Researcher: The binder covers a stretch of loop and a neighbouring helix on a predicted hydrolase from Vibrio.

The target sequence is: MVKRPANFHGGTMHKAILFDWGDTLMIDDKTQQGKMRYWDKIQLVNGASETLRKLSSVYPLYVATGAGDSTIKDIHAAFARAEIDVFIKGYFNRQNIPFLKGSSDFYLAISSALGVKPQELCMIGDSLEKDIIPAKQAGLSAIWLNHHRHTPPPQIVAITQLQALENLLL

The starting minibinder, 74 residues long, is: MREQLLALLKVEDSREAFRGFFEIFAKANETEDKEEIRKLIKILEEIYEIAKKRGKPKSAKFAKAYIEALKERL

This is the structural model for those sequences.
Amino acid sequence: MVKRPANFHGGTMHKAILFDWGDTLMIDDKTQQGKMRYWDKIQLVNGASETLRKLSSVYPLYVATGAGDSTIKDIHAAFARAEIDVFIKGYFNRQNIPFLKGSSDFYLAISSALGVKPQELCMIGDSLEKDIIPAKQAGLSAIWLNHHRHTPPPQIVAITQLQALENLLL
Amino acid sequence: MREQLLALLKVEDSREAFRGFFEIFAKANETEDKEEIRKLIKILEEIYEIAKKRGKPKSAKFAKAYIEALKERL
Repeated sequence: MVKRPANFHGGTMHKAILFDWGDTLMIDDKTQQGKMRYWDKIQLVNGASETLRKLSSVYPLYVATGAGDSTIKDIHAAFARAEIDVFIKGYFNRQNIPFLKGSSDFYLAISSALGVKPQELCMIGDSLEKDIIPAKQAGLSAIWLNHHRHTPPPQIVAITQLQALENLLL
Repeated sequence: MREQLLALLKVEDSREAFRGFFEIFAKANETEDKEEIRKLIKILEEIYEIAKKRGKPKSAKFAKAYIEALKERL
């Protein structure tokens, strides 16, 4: 059991980590059409593969996405094309969680599906509005992937690169 | 099938009940048979009404959300 970094509060060991999909793990390329599994080119966010590899040795990792036009099989296929599916224990979207990702109920339903308390989950995502604020409202830990280096709101834990998760979660 | 699922899904605001809703929904996602989906919706509608009558607002909210999601597949 890996101890939590001192600068990340909650006092309890996380039992699982949730990641957003688009612009958190895989680049959401607006020039491509249709489901990502069928794109000509799939690109990972910098550091995604190595970070998932290291974290998966300690935590079960899950994807939690608002992507509505991809099924769970579609998402898994996209991850398999990027060769990172082996690090992911499961995928959540509206196909198996019937709440909008921007709501705290989305995260509470995931907590229930996994059989863990909300404070034992940590959400990683690039959207304050859809990933971080709703997860915190549900009682999860949350880490904002602040790609564009905006000033973080008060009390929001933020990183600018996925590799920094090693310092926070390992 | 229906009686077994209703017995498994105690109509109360608990983690066990919410896991049960998730499992019904996951089962519905394994099929393309719209008639089977309609049967599962009917079970959830019964649970929704029971949750409302018993004053279980979170179970009612979850049941309603799963009903709406399954109806989108019809």

How do they meet?

Modeller: The structures and binding changes here are all computed predictions, not observations. On binder helix 2, Phe22 rests against target Phe92, Asn96, Ile97 and Ala113. Binder helix 4 covers target Pro98 and Phe99, while its Lys61 and Glu72 form salt bridges with target Asp105 and Arg94. Each round compares binder substitutions with the reference, the best design so far.

Researcher: Would Ala69 to Glu with Glu72 to Ile strengthen the grip?

Modeller: No, the predicted grip weakens. Ala69 grazes target Pro98, and Ile72 cannot keep the salt bridge to target Arg94. The variant has no reliable placement, so the cause is uncertain.

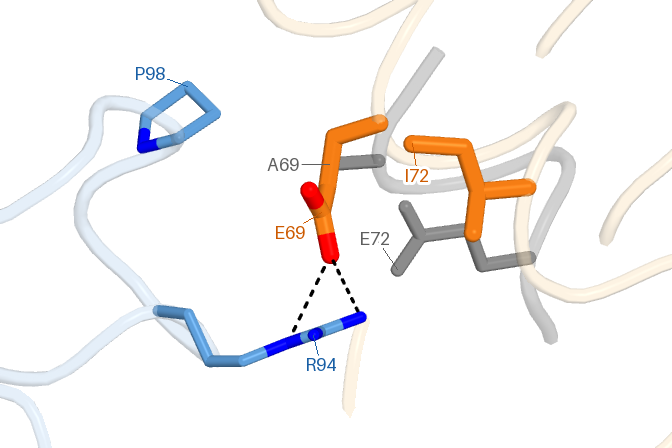
Ala69 to Glu and Glu72 to Ile near target Arg94 and Pro98, with old side chains gray, new ones orange and target residues blue. Only one of the repeated predictions is pictured each time, with dashes for its possible hydrogen bonds; only those that persist from model to model count as bonds in the text.

Researcher: Is binding worse or better with Phe62 to Leu?

Modeller: Better, as modelled, and this becomes the reference. The smaller side chain on helix 4 keeps target Phe99 but leaves target Ala109, which binder Phe18 now reaches. Binder Arg15 and Ala69 also gain contacts, so the interface may settle differently.

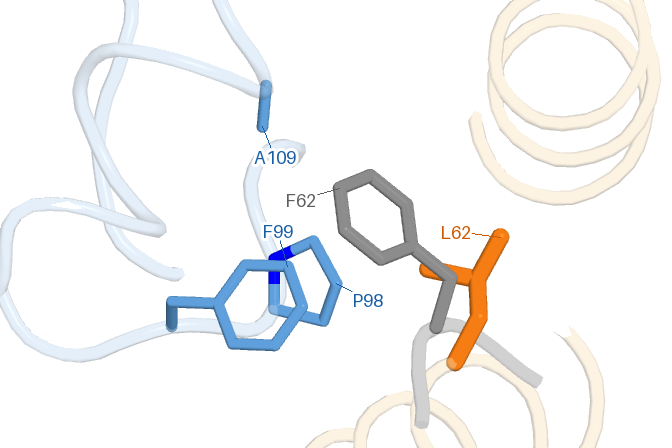
Phe62 to Leu beside target Pro98, Phe99 and Ala109.

Researcher: If we introduce Tyr66 to Phe, should we expect improvement?

Modeller: No, expect a decline. Either ring lies against target Pro98, but without the hydroxyl, binder Phe22 shifts from target Phe92 and Asn96 toward Ala109. The cost may be indirect.

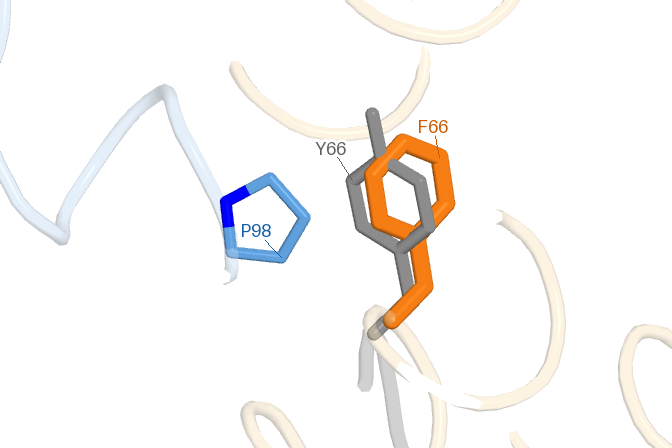
Tyr66 to Phe against target Pro98.

Researcher: Would a variant with Phe22 to Tyr and Ala69 to Asp beat the reference?

Modeller: Probably not; it is predicted to fall far short, and cannot be placed with confidence. It adds a hydroxyl to Phe22's largely nonpolar site and a charge beside target Pro98. Either could be costly to bury.

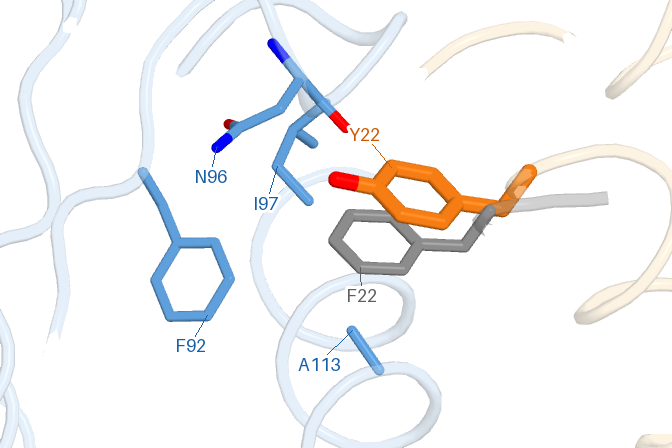
Phe22 to Tyr, overlaid on the earlier pose, among target Phe92, Asn96, Ile97 and Ala113.

Researcher: Is Ala26 to Ser with Asn29 to Gly worse at binding than the reference?

Modeller: No, it is predicted to be far better, and both carry forward. Ala26 has no lasting contact, whereas Ser26 hydrogen-bonds to target Asn96. Gly29 gives up asparagine's bond to the target Gln95 backbone and only brushes that residue. Less bulk and a new hydroxyl may fit helix 2 to this polar loop, though their contributions cannot be separated.

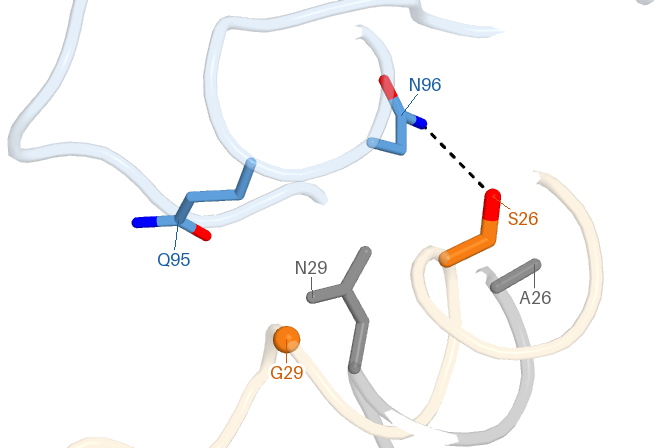
Ala26 to Ser and Asn29 to Gly beside target Gln95 and Asn96.

Researcher: Could Arg19 to Ala with Lys61 to Met give a tighter hold?

Modeller: No, the computed hold is looser. Ala19 scarcely reaches target Ala113, where arginine packs, and Met61 trades the salt bridge with target Asp105 for contact with target Phe99. Binder Glu30 also loses hydrogen bonds. Any of these losses could matter.

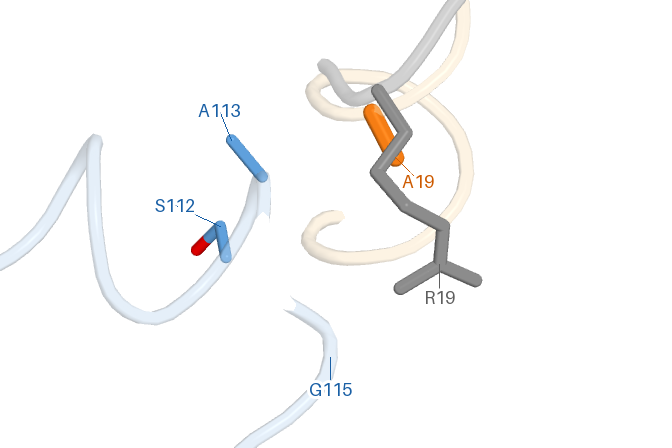
Arg19 to Ala near target Ser112, Ala113 and Gly115.

Researcher: Would Arg73 to Leu strengthen the grip?

Modeller: No, the predicted grip is much weaker. Both side chains touch target Gln95 from helix 4, so the local contact does not explain it. Elsewhere, binder Arg15, Phe18 and Glu30 lose contacts.

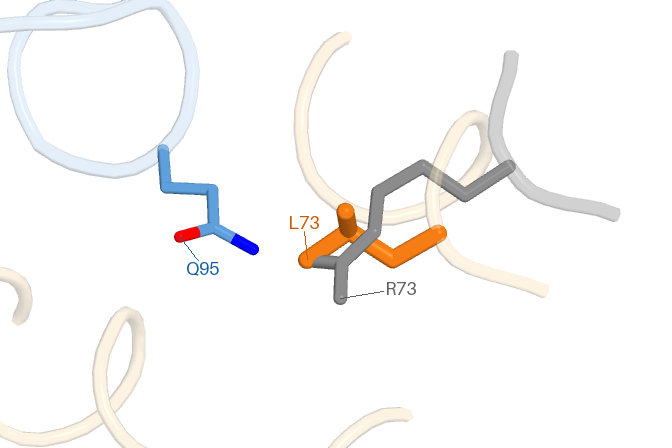
Arg73 to Leu beside target Gln95.

Researcher: Is binding worse or better with Glu30 to Val?

Modeller: Worse, by prediction. Glu30 hydrogen-bonds to target Thr71 and the backbone of target Ile72 and Lys73. Valine's side chain cannot do that, and its new contacts with target Gln95 apparently do not compensate.

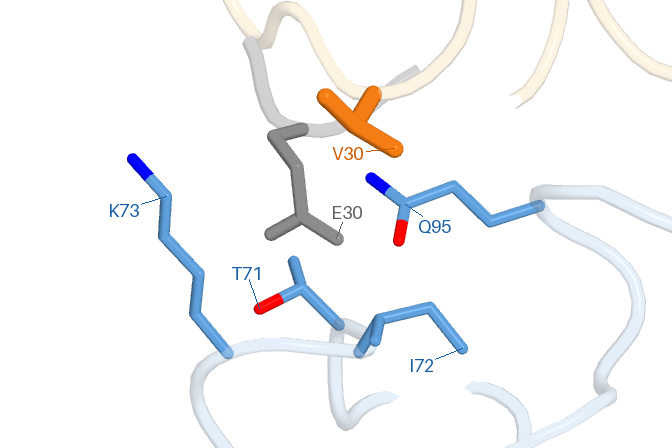
Glu30 to Val with target Thr71, Ile72, Lys73 and Gln95.

Researcher: If we introduce Leu40 to Ile and Leu62 to Phe, should the binder improve?

Modeller: Yes, improvement is expected, and this becomes the reference. Position 40, on helix 3, has no stable target contact either way. The restored Phe62 only skims target Phe99, where leucine packs against both it and Pro98, but binder Phe18 and Lys61 pick up that surface. Since leucine wins earlier, the preference at 62 may depend on its surroundings, or Ile40 may help indirectly.

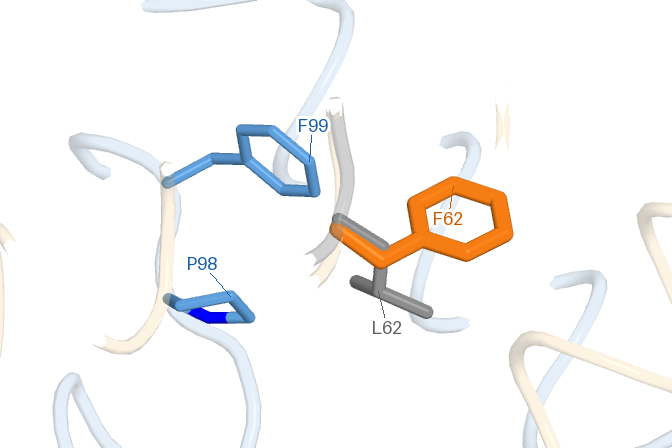
Leu62 to Phe near target Pro98 and Phe99.

Researcher: If built, would the Arg19 to Gln variant beat the reference?

Modeller: Probably not; its modelled binding falls far short. Glutamine touches target Ala113 and Gly115 but loses arginine's hydrogen bond to the Ala113 backbone, and binder Arg15 shifts too. Arginine's long reach may suit this end of the target helix.

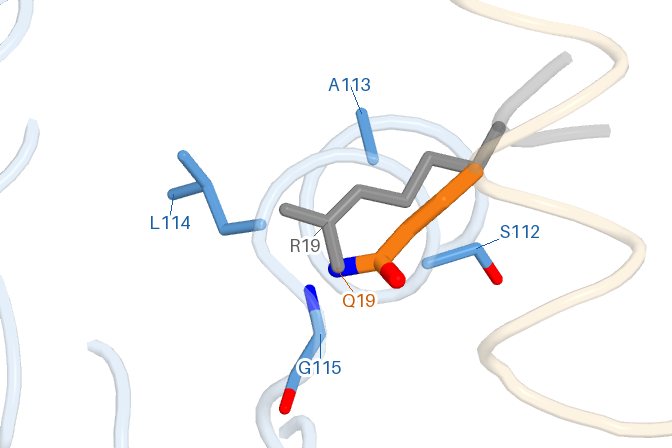
Arg19 to Gln beside target Ser112, Ala113 and Gly115.

Researcher: Is Arg15 to Trp with Phe25 to Met worse at binding?

Modeller: No, it is predicted to be better, and both join the reference. Arg15 hydrogen-bonds to target Ser111 and Val116. Trp15 instead spreads over target Phe99, Asp105, Leu108 and Ala109, with its backbone bonded to target Ser112. Met25 loses phenylalanine's faint touch on target Gln95. Covering a mostly nonpolar patch with a broad ring plausibly helps, although neither substitution is tried alone.

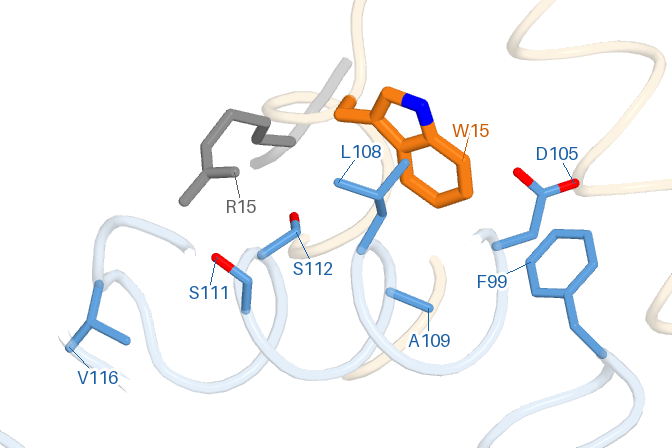
Arg15 to Trp among target Phe99, Asp105, Leu108, Ala109 and Ser112.

Researcher: Could Phe18 to Met with Arg19 to Thr tighten the hold?

Modeller: No, the modelled hold is far looser. Phe18 spans target Ile97, Pro98, Phe99, Ala109 and Ser112, while Met18 merely grazes Ser112. Thr19 bonds to that serine's backbone but lacks arginine's packing, and binder Trp15 loses part of its patch. The original pair may brace this region.

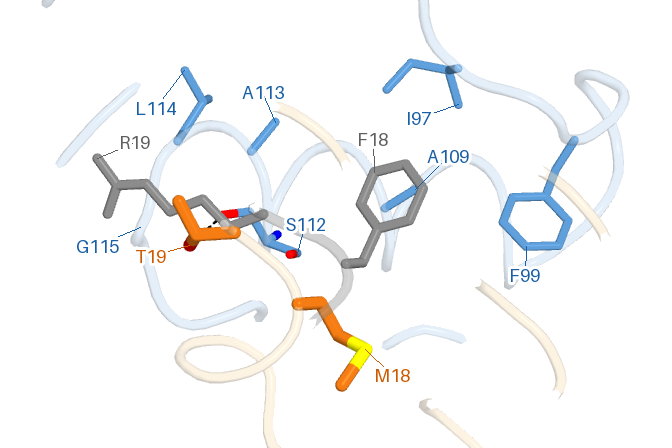
Phe18 to Met and Arg19 to Thr near target Ile97, Phe99, Ser112 and Ala113.

Researcher: Would Phe18 to Tyr with Tyr66 to Met strengthen the grip?

Modeller: No, the computed grip weakens. Tyr18 loses target Ile97 and Pro98, perhaps because its hydroxyl suits them poorly. Met66 keeps target Pro98 but cannot make tyrosine's hydrogen bond to the target Asn96 backbone. Either could be responsible.

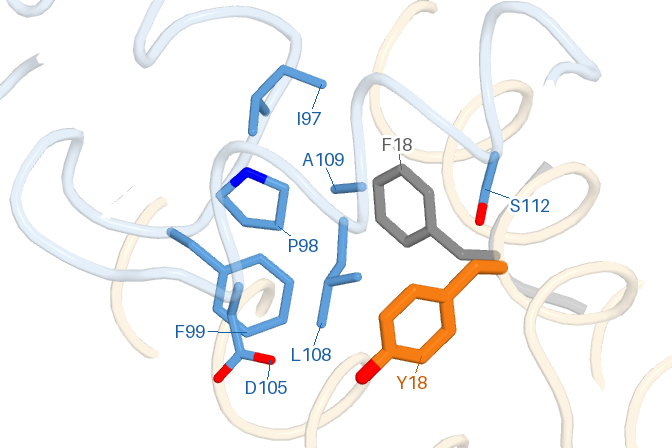
Phe18 to Tyr among target Ile97, Pro98, Phe99, Ala109 and Ser112.

Researcher: Is binding worse or better with Gly29 to Ser?

Modeller: Neither; predicted binding is about the same, so glycine stays. Both hydrogen-bond to target Gln95, suggesting that a small polar side chain fits but adds little.

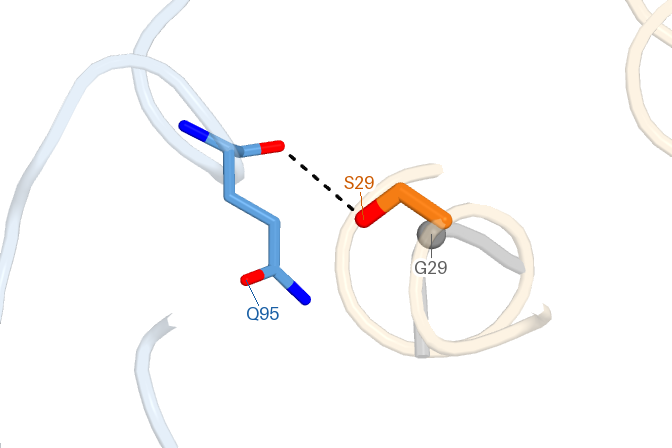
Gly29 to Ser beside target Gln95.

Researcher: If we introduce Trp15 to Phe and Phe18 to Val, should we expect improvement?

Modeller: No, expect a steep decline. Both smaller side chains leave target Phe99 and Ala109. Phe15 touches target Ser112 and Gly115, and Val18 only that serine. Together they probably leave the nonpolar patch poorly covered.

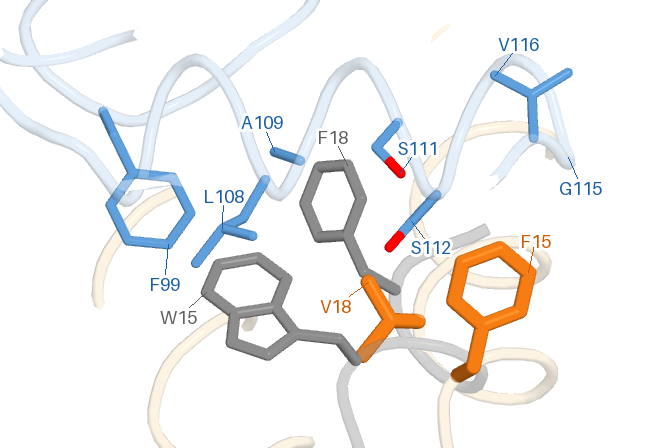
Trp15 to Phe and Phe18 to Val near target Phe99, Ala109, Ser112 and Gly115.

Researcher: Which design is best overall?

Modeller: The one carrying Trp15, Met25, Ser26, Gly29 and Ile40, with Phe62 restored. It is predicted to bind far better than the start, with a confidently modelled interface.

Its sequence is: MREQLLALLKVEDSWEAFRGFFEIMSKAGETEDKEEIRKIIKILEEIYEIAKKRGKPKSAKFAKAYIEALKERL

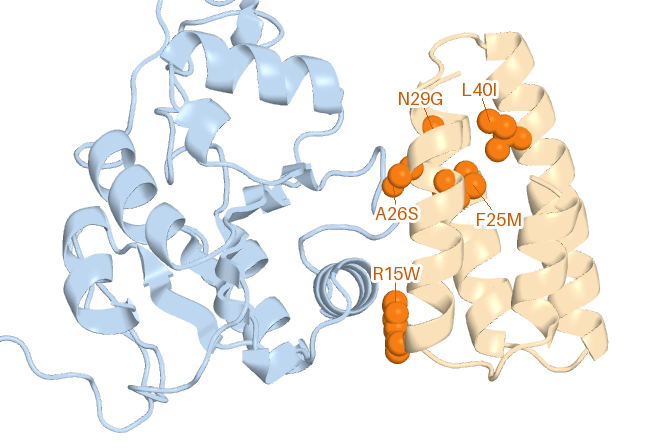
The final complex, with the target pale blue, the binder pale orange and side chains that differ from the start as orange spheres.

Researcher: What does this target want from a binder?

Modeller: The predictions favor large aromatics on binder helix 2, with Trp15, Phe18 and Phe22 covering the nonpolar surface between the target's loop and helix. They favor a long arginine at binder position 19, and small residues at 26 and 29 beside target Gln95 and Asn96. On helix 4, Ala65, Tyr66 and Ala69 cover target Pro98, the tyrosine adds a hydrogen bond, and Lys61 and Glu72 supply salt bridges.

They also favor keeping binder Glu30 and Arg73, although neither is among the final design's main contacts. They argue against removing Tyr66's hydroxyl or shortening Arg19. Shrinking the aromatics at 15 and 18, adding hydroxyls at 18 or 22, placing an acid at 69 and removing the salt bridges all look unfavorable too, though that evidence comes from paired substitutions.